A phenylalanine on an exposed strand is the landmark of this site. Its broad, greasy ring invites aromatic and other apolar partners, while the loops nearby offer charged side chains and free backbone groups. The target is a bacterial Pleckstrin homology domain-containing protein from Apilactobacillus, and the binder is a 71-residue minibinder.

Target sequence: MKNDIKIIDNELIIKLGGFSRITKNNFTIPINNIDGVTIDKGIVLDSKGIKNPGINFNGLINGTFIKNGQKSFWNVSKNDVPIVIRLHNEKYDQLVLGIDNTEIVDEINNLV

Starting binder sequence: DEDGAPFEFNFDPDIDEYVFPLPAEFFSDRQIRRAREEFEREARKLGDDFEGKFELNEDGELEMTVRRRPQ

The predicted pose of the binder on its target:
């Protein structure tokens, strides 16, 4: 599974990897709506022998979580580097996505 | 052979709502049945404050939802 994240014309374009249904739910997010991006290896608890809240499908964590009015979308495999994209004025308050190339993290943060 | 459901559920009562798609075209009827059984078992552990649903959404896709009931 491989998420593809690009910056085009002041927008973050996210094409989700995984099952075919998941790949139809792409994101286009104006850079101005991004508060920042963080690499958070601890957010996937598998390395600690702990199961993440939610659903785990063969190492893939996918789904929508709502806590205290904060909506998070997850699409991350245990084999990926997990990043957290913080947002405002979007459907989700944060995206938790797995990536294999962390250079995009600095690229986004330099523009926000 | 179709082993049991290829996924595990862990519901934290501090989270108000979970919504999970299940792309049924990738699973056998047996795997879906086992997924429902496991989902219902784990959702029951949250008690009466939560509602668990395993049903088709508007697009005809299986979807699992666990949601804190309105107070």
């Amino acid at each position: 599974m491989k998420n593809d994240i690009k910056i085009i014309d002041n927008e973050l374009i996210i094409k989700l990897g995984g099952f075919s249904r998941i790949t139809k739910n792409n994101f286009t997010i104006p850079i101005n709506n991004i508060d920042g991006v963080t690499i958070d290896k601890g957010i996937v608890l598998d390395s600690k022998g702990i199961k993440n809240p939610g659903i785990n499908f063969n190492g893939l964590i996918n789904g929508t979580f709502i806590k205290n009015g904060q909506k998070s979308f997850w699409n991350v495999s245990k084999n990926d580097v997990p990043i957290v994209i913080r947002l405002h004025n979007e459907k989700y308050d944060q995206l938790v996505l797995g990536i294999d190339n962390t250079e995009i993290v600095d690229e986004i943060n330099n523009l926000v | 052979d179709e082993d049991g459901a290829p996924f595990e559920f862990n519901f934290d009562p501090d989270i108000d709502e979970y919504v999970f798609p299940l792309p049924a075209e990738f699973f056998s009827d047996r795997q879906i049945r086992r997924a429902r059984e496991e989902f219902e078992r784990e959702a029951r552990k949250l008690g009466d404050d939560f509602e668990g649903k395993f049903e088709l959404n508007e697009d005809g896709e299986l979807e699992m939802t666990v949601r804190r009931r309105p107070q």

The landmark is target Phe57. Beside it on the strands lie target Ile55, Phe65 and Ile66; target Phe19 and Arg21 sit in one loop, and Asp46 to Gly54 form another stretch of the rim. In the starting model, binder Pro6, Phe7 and Phe27 covered target Phe57, while binder Ile15, Tyr18 and Phe20 gathered around target Phe65. Every structure and every binding outcome below was computed from models; nothing was measured. The starting design was the first baseline, and a mutant replaced it only if predicted to bind better.

## Mutant 1: positions 9, 10 and 20

The mutant carried p.Phe9Tyr+p.Asn10Ala+p.Phe20Lys. Strand residue Phe9 had rested on target Ile55. Loop residue Asn10 had touched target Pro53, bonded through its side chain to the backbone of Lys51 and paired backbone to backbone with Gly54. Phe20, on the second strand, had covered target Gly54, Ile55, Gly63 and Phe65. With these mutations, the association of this binder with the target was predicted to deteriorate. The model gave no reliable placement, so new contacts cannot be described. One plausible contributor was Lys20, which put a charge where an aromatic ring had met apolar residues.

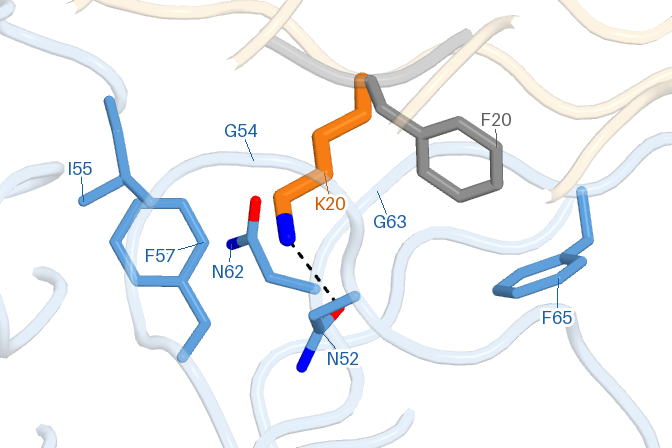
Close-up of p.Phe20Lys with target Ile55, Phe57 and Phe65 among the residues drawn; the old side chain is gray, the new one orange and the target blue. Each close-up shows one of several predicted models, with close polar atoms joined by dashes; the description keeps to bonds found in a majority of the models.

## Mutant 2: positions 4, 21 and 64

Here the mutations were p.Gly4Glu+p.Pro21Ile+p.Met64Ile. Loop residue Gly4 had made no lasting contact, Pro21 on the second strand had only brushed target Asn62, and Met64 on the fourth strand had only grazed target Ile55. Judged against the baseline, the mutant was predicted to confer diminished binding to the target. Its pose was too uncertain to read, and the slight contacts of the old residues do not explain the loss.

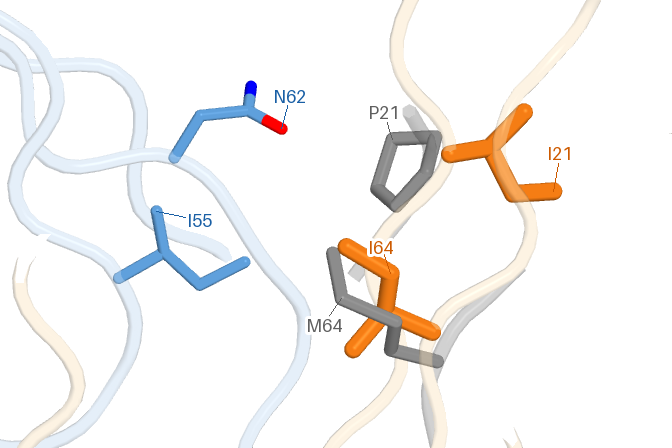
Close-up of p.Met64Ile and p.Pro21Ile, with target Ile55 and Asn62.

## Mutant 3: positions 15, 19 and 61

The next mutant combined p.Ile15Arg+p.Val19Ala+p.Glu61Gln. Ile15, in a loop, had packed against target Pro53 and Phe65. Val19, mid-strand, had paired with target Thr64 through its backbone, and Glu61 had no steady partner. Binding was evaluated for the triple mutant, which was predicted to hurt binding badly. No trustworthy interface emerged. Arg15 may have contributed, since it placed a positive charge in an apolar spot with target Lys67 close by.

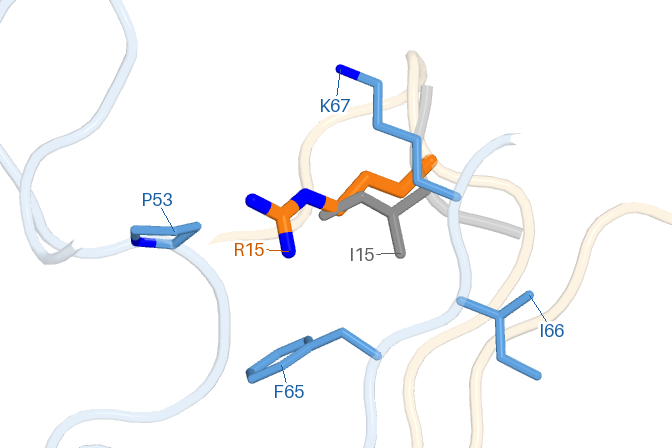
Close-up of p.Ile15Arg, with target Pro53, Phe65, Ile66 and Lys67.

## Mutant 4: positions 18, 19 and 20

Three neighbours on the second strand changed: p.Tyr18Phe+p.Val19Ile+p.Phe20Ile. Tyr18 had lain against target Pro53, Gly54 and Phe65; Val19 had its backbone pairing with Thr64; Phe20 had covered target Gly54, Ile55, Gly63 and Phe65. With these mutations, the predicted association seemed to hold at about the same level, so the baseline stayed. Phe18 kept all three of Tyr18's contacts and Ile19 kept the backbone pairing, while Ile20 retained only target Ile55. The hydroxyl of Tyr18 was probably not essential to its packing.

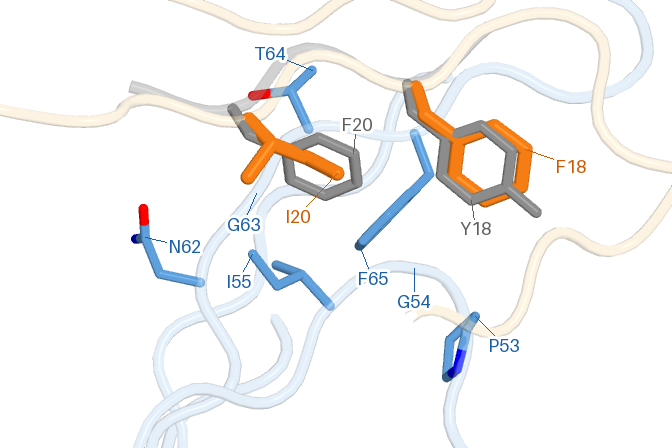
Close-up of p.Phe20Ile and p.Tyr18Phe, with target Pro53, Gly54, Ile55 and Phe65 among the residues drawn.

## Mutant 5: positions 15, 22 and 26

This mutant carried p.Ile15Tyr+p.Leu22Glu+p.Phe26Glu. Ile15 had packed on target Pro53 and Phe65, Leu22 at the strand's end had no steady contact, and loop residue Phe26 had covered target Phe19. Judged against the baseline, the mutant was predicted to confer plainly improved binding, and all three mutations were carried forward. Tyr15 met target Phe65 and Lys67, Glu22 lay against Arg21, and Glu26 merely skimmed Phe19 and Ser20. Elsewhere, binder Asn10 gained a hydrogen bond to target Asp46 and packing on Lys51, and Phe11 reached Ile55. Tyr18 let go of Pro53, and Phe20 of Gly54 and Gly63. The opposite charges of Glu22 and target Arg21 offer one likely reason, though the three changes were not separated.

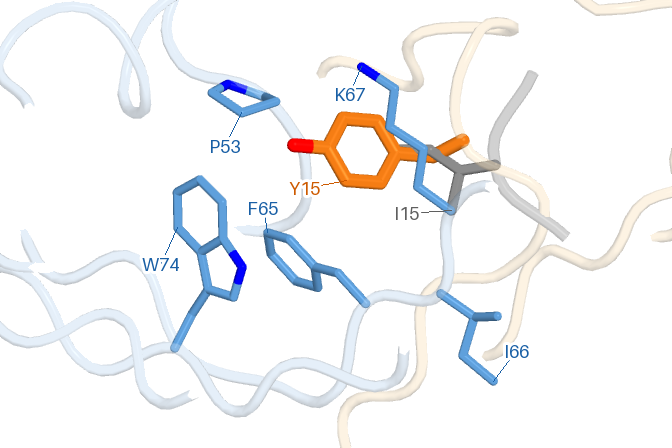
Close-up of p.Ile15Tyr, with target Pro53, Phe65, Ile66, Lys67 and Trp74.

## Mutant 6: positions 10, 11 and 18

The mutations were p.Asn10Gln+p.Phe11Trp+p.Tyr18Val. In the new baseline, the side chain of Asn10 bonded to target Asp46 and to the backbone of Asn52 and packed on Lys51, while its backbone paired with Gly54. Phe11, in the same loop, touched target Ile55, and Tyr18 covered Gly54 and Phe65. Binding was evaluated for this mutant, which was predicted to hurt binding severely. The modelled arrangement was not dependable. Gln10, being longer, may have fitted Asn10's polar contacts poorly.

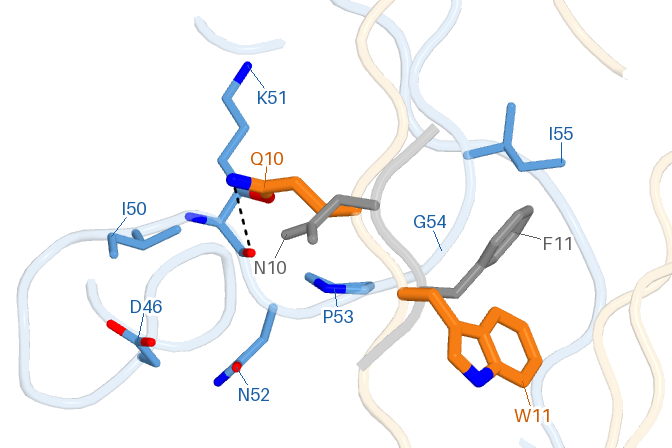
Close-up of p.Asn10Gln and p.Phe11Trp, with target Asp46, Lys51, Asn52, Gly54 and Ile55 among the residues drawn.

## Mutant 7: positions 15, 23 and 26

The combination was p.Tyr15Ile+p.Pro23Asn+p.Glu26Asp. Tyr15 packed on target Phe65 and Lys67; Pro23, at the strand's end, brushed Arg21; Glu26 skimmed Phe19 and Ser20. With these mutations, the association was predicted to deteriorate greatly. The new contacts could not be assigned with confidence. Ile15 lacks the aromatic ring that had met target Phe65, which may account for part of the loss.

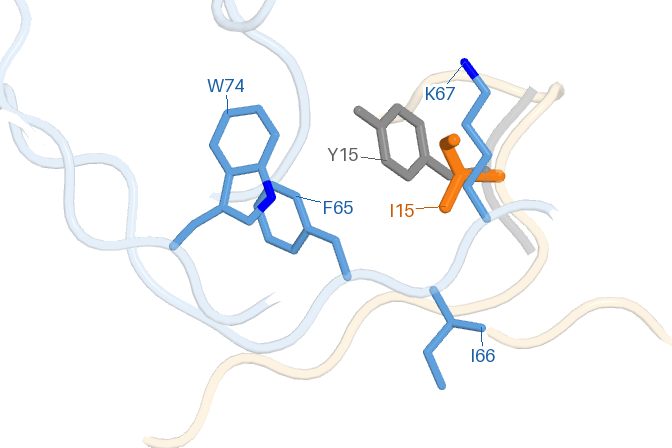
Close-up of p.Tyr15Ile, the variant laid onto the earlier design's pose, with target Phe65, Ile66, Lys67 and Trp74.

## Mutant 8: positions 21, 22 and 64

This mutant joined p.Pro21Leu+p.Glu22Val+p.Met64Glu. Pro21 had no steady contact, Glu22 lay against target Arg21, and Met64 packed on target Ile55. Judged against the baseline, it was predicted to confer far weaker binding to the target. No settled pose was available for comparison. Glu64 would have brought a charge to apolar Ile55, a likely but unproven contributor.

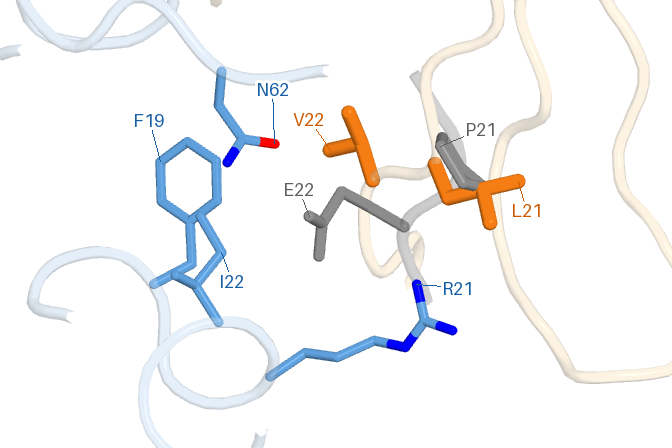
Close-up of p.Glu22Val and p.Pro21Leu, the variant laid onto the earlier design's pose, with target Phe19, Arg21, Ile22 and Asn62.

## Mutant 9: positions 5, 22 and 27

The changes were p.Ala5Leu+p.Glu22Gln+p.Phe27Trp. Loop residue Ala5 brushed target Phe57, Glu22 packed on Arg21, and loop residue Phe27 packed on Phe57. Binding was evaluated for the mutant, which was predicted to hurt binding. Leu5 and Trp27 had no steady contact, while Gln22 moved onto target Phe57. Tyr15 gained Pro53, and Phe20 gained Gly54 and Gly63, without rescuing the prediction. The loss of Phe27's ring-to-ring contact with target Phe57 may have weighed more.

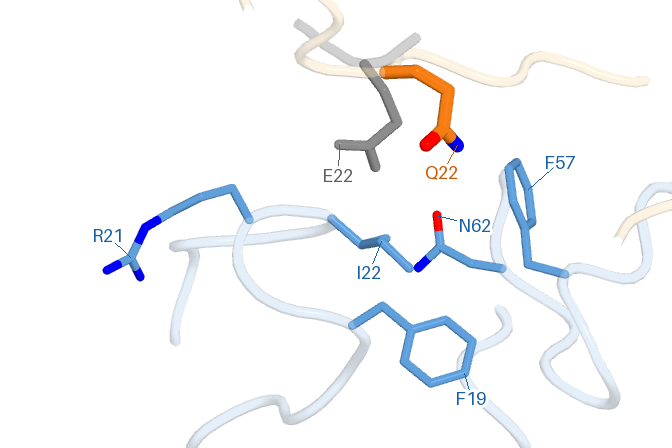
Close-up of p.Glu22Gln, with target Phe19, Arg21, Ile22, Phe57 and Asn62.

## Mutant 10: positions 15, 22 and 23

Here the set was p.Tyr15Ile+p.Glu22Leu+p.Pro23Gly. Tyr15 held target Phe65 and Lys67, Glu22 lay on Arg21, and Pro23 touched Arg21 only lightly. With these mutations, the association was predicted to deteriorate greatly. The interface could not be modelled with confidence. Leu22 has no charge to attract target Arg21, one possible reason among the three changes.

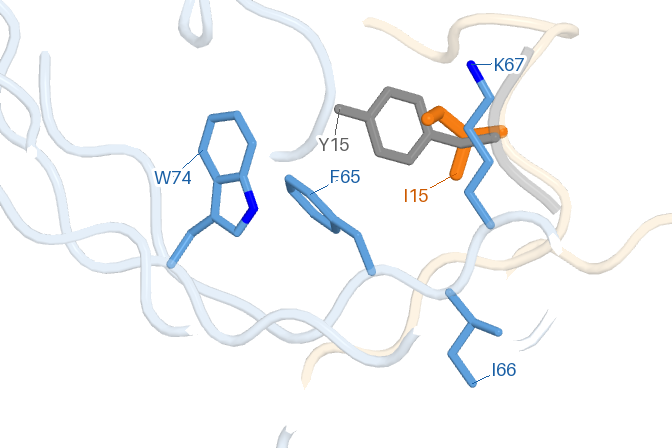
Close-up of p.Tyr15Ile, with target Phe65, Ile66, Lys67 and Trp74.

## Mutant 11: positions 6, 12 and 15

Three loop residues changed: p.Pro6Ile+p.Asp12Gly+p.Tyr15Ala. Pro6 skimmed target Asn56, Phe57 and Asn58. Asp12 packed on Asp46 and Ser47, and its side chain bonded to both the backbone and the side chain of Ser47. Tyr15 packed on Phe65 and Lys67. Judged against the baseline, the mutant was predicted to confer much diminished binding. Its contacts stayed unresolved. Gly12 has no side chain with which to replace the bonds to target Ser47, a probable part of the cost.

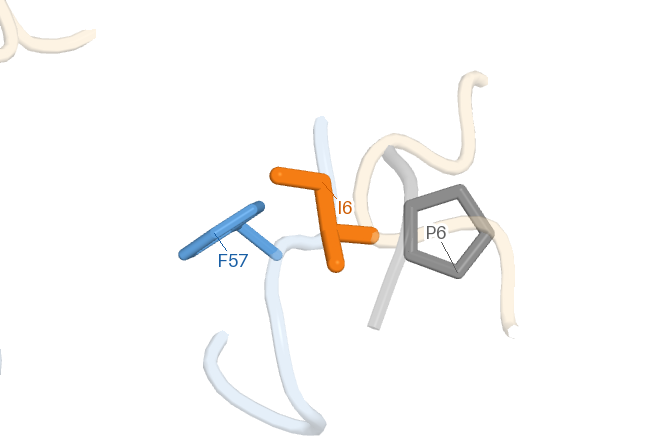
Close-up of p.Pro6Ile, the variant laid onto the earlier design's pose, with target Phe57.

## Mutant 12: positions 8, 17 and 61

Three glutamates were replaced: p.Glu8Ala+p.Glu17Tyr+p.Glu61Thr. Glu8, on the first strand, paired through its backbone with target Asn56. Glu17, on the second, paired likewise with Ile66 and packed on it. Glu61, on the fourth, brushed Arg21. Binding was evaluated for the mutant, which was predicted to hurt binding severely. No firm pose was found, and the old contacts, mostly backbone pairing, do not explain so large a loss.

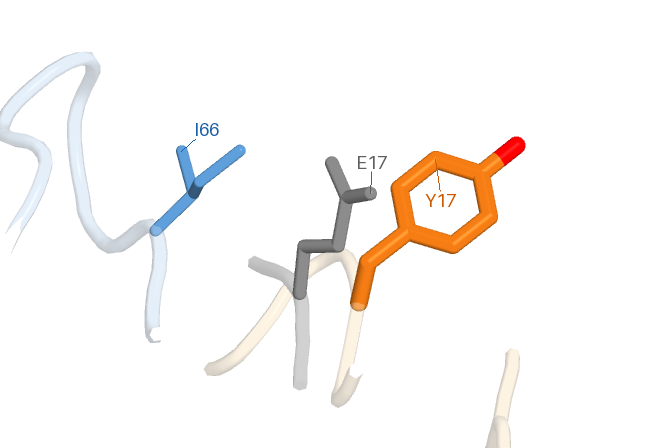
Close-up of p.Glu17Tyr, with target Ile66.

## Mutant 13: positions 5, 6 and 15

The mutations were p.Ala5Leu+p.Pro6Thr+p.Tyr15Val. Ala5 brushed target Phe57, Pro6 skimmed Asn56, Phe57 and Asn58, and Tyr15 packed on Phe65 and Lys67. With these mutations, the association was predicted to deteriorate greatly. The model could not place the binder reliably. Val15 is smaller than tyrosine and has no ring, so it probably covered target Phe65 less well.

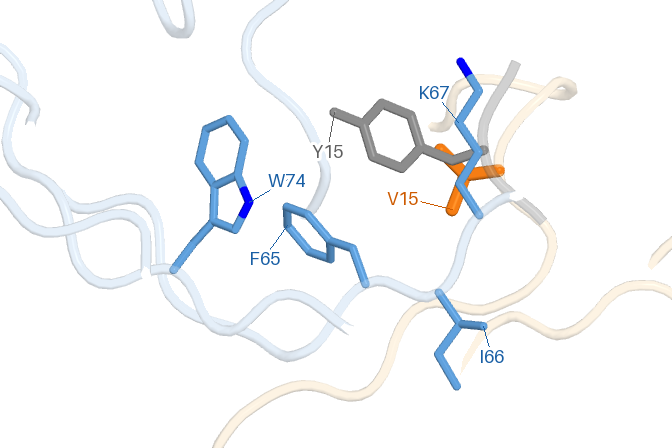
Close-up of p.Tyr15Val, with target Phe65, Ile66, Lys67 and Trp74.

## Mutant 14: positions 21, 38 and 64

This mutant carried p.Pro21Ile+p.Glu38Asp+p.Met64Ile. Pro21 and the helix residue Glu38 had no steady contact, while Met64 packed on target Ile55. Judged against the baseline, it was predicted to confer far better binding, and its three mutations joined the baseline. Ile21 packed on target Arg21 and bonded to it through its backbone; Ile64 kept Ile55, and Asp38 stayed free of the target. Glu26 now packed on Phe19 and bonded through its side chain to the backbone of Ser20, and Phe27 also reached Phe19. Unlike proline, Ile21 has a backbone NH, which may have helped. Yet the changes at 21 and 64 had accompanied a predicted loss in the starting design, alongside Glu4, so their value may depend on context.

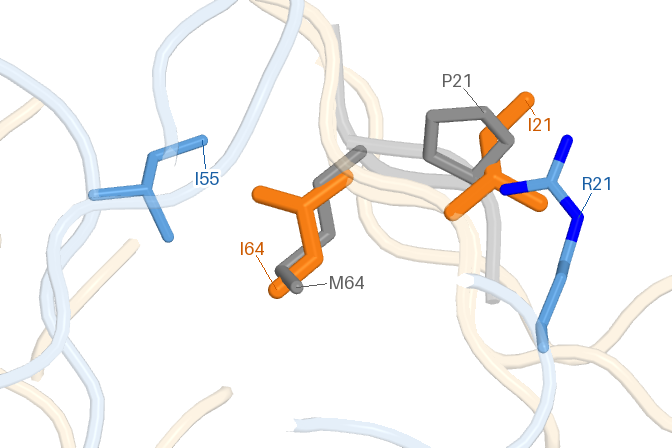
Close-up of p.Pro21Ile and p.Met64Ile, with target Arg21 and Ile55.

## Mutant 15: positions 10, 18 and 19

The set was p.Asn10Glu+p.Tyr18Phe+p.Val19Ser. Asn10 bonded to target Asp46, packed on Pro53 and paired by backbone with Gly54; Tyr18 covered Gly54 and Phe65; Val19 paired by backbone with Thr64. Binding was evaluated for the mutant, which was predicted to hurt binding. Both backbone pairings survived, and Phe18 even added Ile55 and Gly63, but Glu10 packed on Lys51 and lost Asp46. Tyr15 gained Pro53, Phe11 lost Ile55, and Ile21 lost its bond to Arg21. Repulsion between Glu10 and target Asp46, both negatively charged, is a likely factor.

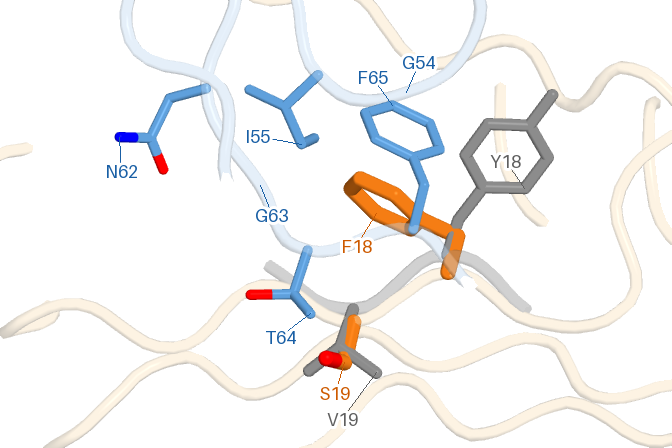
Close-up of p.Tyr18Phe and p.Val19Ser, with target Gly54, Ile55, Thr64 and Phe65 among the residues drawn.

## Mutant 16: positions 4, 17 and 53

The mutations were p.Gly4Ala+p.Glu17Val+p.Lys53Ser. Gly4 and the third-strand residue Lys53 had no steady contact; Glu17 paired by backbone with target Ile66 and packed on it. With these mutations, the association was predicted to improve plainly, and all three were kept in the baseline. Val17 preserved both contacts, and Ala4 and Ser53 remained without partners. Asp16 no longer packed on Ile66, and Ile21 lost its contacts with Arg21. An apolar valine probably suits target Ile66 better than a charged glutamate, though the gain cannot be pinned on it alone.

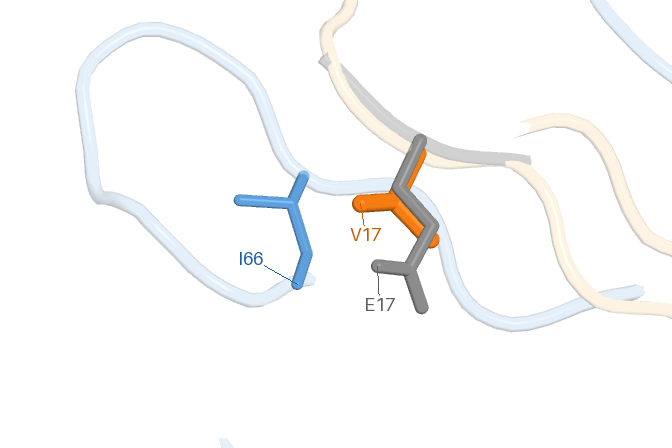
Close-up of p.Glu17Val, with target Ile66.

## Mutant 17: positions 12, 14 and 17

Next came p.Asp12Glu+p.Asp14Gly+p.Val17Ile. Asp12 bonded through its side chain to the backbone and side chain of target Ser47, Asp14 in the same loop brushed Ser47 and Lys67, and Val17 held Ile66. Judged against the baseline, the mutant was predicted to confer much diminished binding. Ile17 kept every contact of Val17, but Glu12 had none that lasted, and Gly14 grazed only Lys67. The longer Glu12 probably fitted poorly beside Ser47.

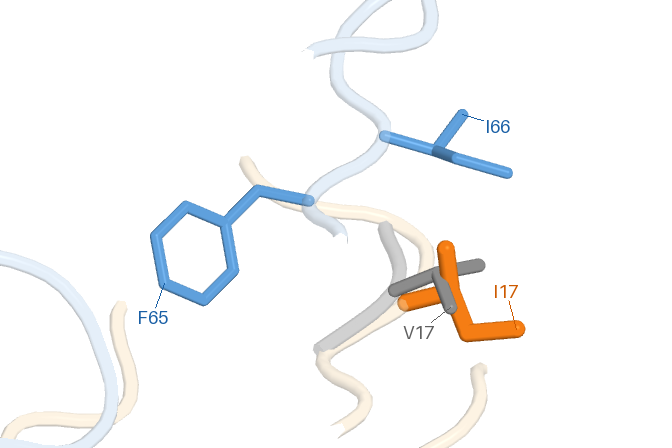
Close-up of p.Val17Ile, with target Phe65 and Ile66.

## Mutant 18: positions 7, 27 and 61

This mutant combined p.Phe7Ala+p.Phe27Pro+p.Glu61Asp. Phe7, on the first strand, packed on target Ile55 and Phe57; Phe27 packed on Phe19 and Phe57; Glu61 formed a salt bridge with Lys24. Binding was evaluated for the mutant, which was predicted to hurt binding severely. The binder shifted on the target. Ala7 kept only Phe57, Pro27 had no steady contact, and Asp61 switched its salt bridge to Arg21. Glu8 gained a bond to Asn56, and Val19 reached Ile55 and Phe65, but Pro6 lost Phe57, and Asn10 lost Asp46 and Lys51. Removing two aromatic rings from the apolar patch is the likeliest cause.

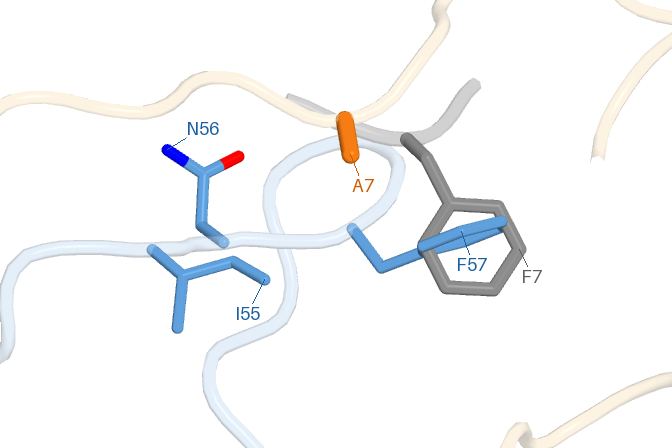
Close-up of p.Phe7Ala, with target Ile55, Asn56 and Phe57.

## What this target wants from a binder

The overall best design was mutant 16, predicted to bind far better than the starting design. It carried Ala4, Tyr15, Val17, Ile21, Glu22, Glu26, Asp38, Ser53 and Ile64.

Final binder sequence: DEDAAPFEFNFDPDYDVYVFIEPAEEFSDRQIRRAREDFEREARKLGDDFEGSFELNEDGELEITVRRRPQ

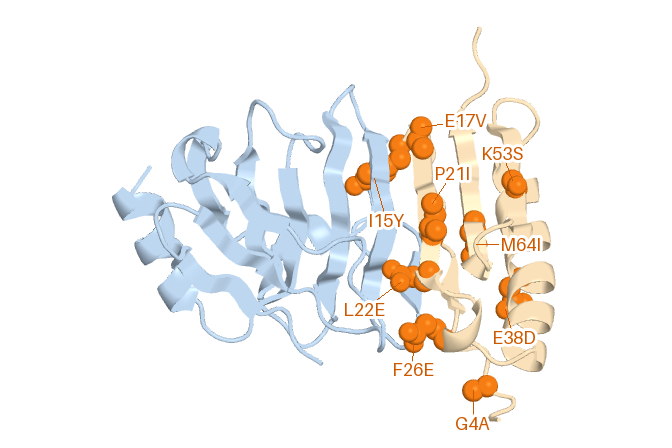
The whole final complex, with the target in pale blue, the binder in pale orange and the side chains that differ from the start as orange spheres.

The predictions favor aromatic side chains over the apolar patch: binder Phe7 and Phe27 against target Phe57, and Tyr15 against Phe65 and Lys67. Every mutant that replaced Tyr15 with isoleucine, valine or alanine was predicted to be far worse, though always with other changes present. Position 18 appears to accept tyrosine or phenylalanine, and position 20 tolerated isoleucine once; lysine there came with a loss.

Around the rim, exact polar fit seems to matter. Asn10 serves target Asp46 and the nearby backbone, and Asp12 serves Ser47; the longer glutamate accompanied losses at both positions. Glutamate is favored at position 22 near Arg21, at 26 beside Ser20 and at 61 opposite Lys24, and no replacement tried at these three positions, once glutamate was in place, came with a predicted gain.

Small apolar residues look suitable at 17, against target Ile66, and at 64, against Ile55, while Glu64 accompanied a large loss. Isoleucine at 21 is promising but dependent on context. Backbone pairing with target Asn56, Thr64 and Ile66 should be preserved, but it is not sufficient, since mutants that kept some of it still fared worse. Above all, the predictions advise against stripping rings from the apolar patch, burying charge there, or lengthening the short polar side chains at the rim. Because the mutations were tested in threes, these remain well-supported suspicions rather than isolated effects.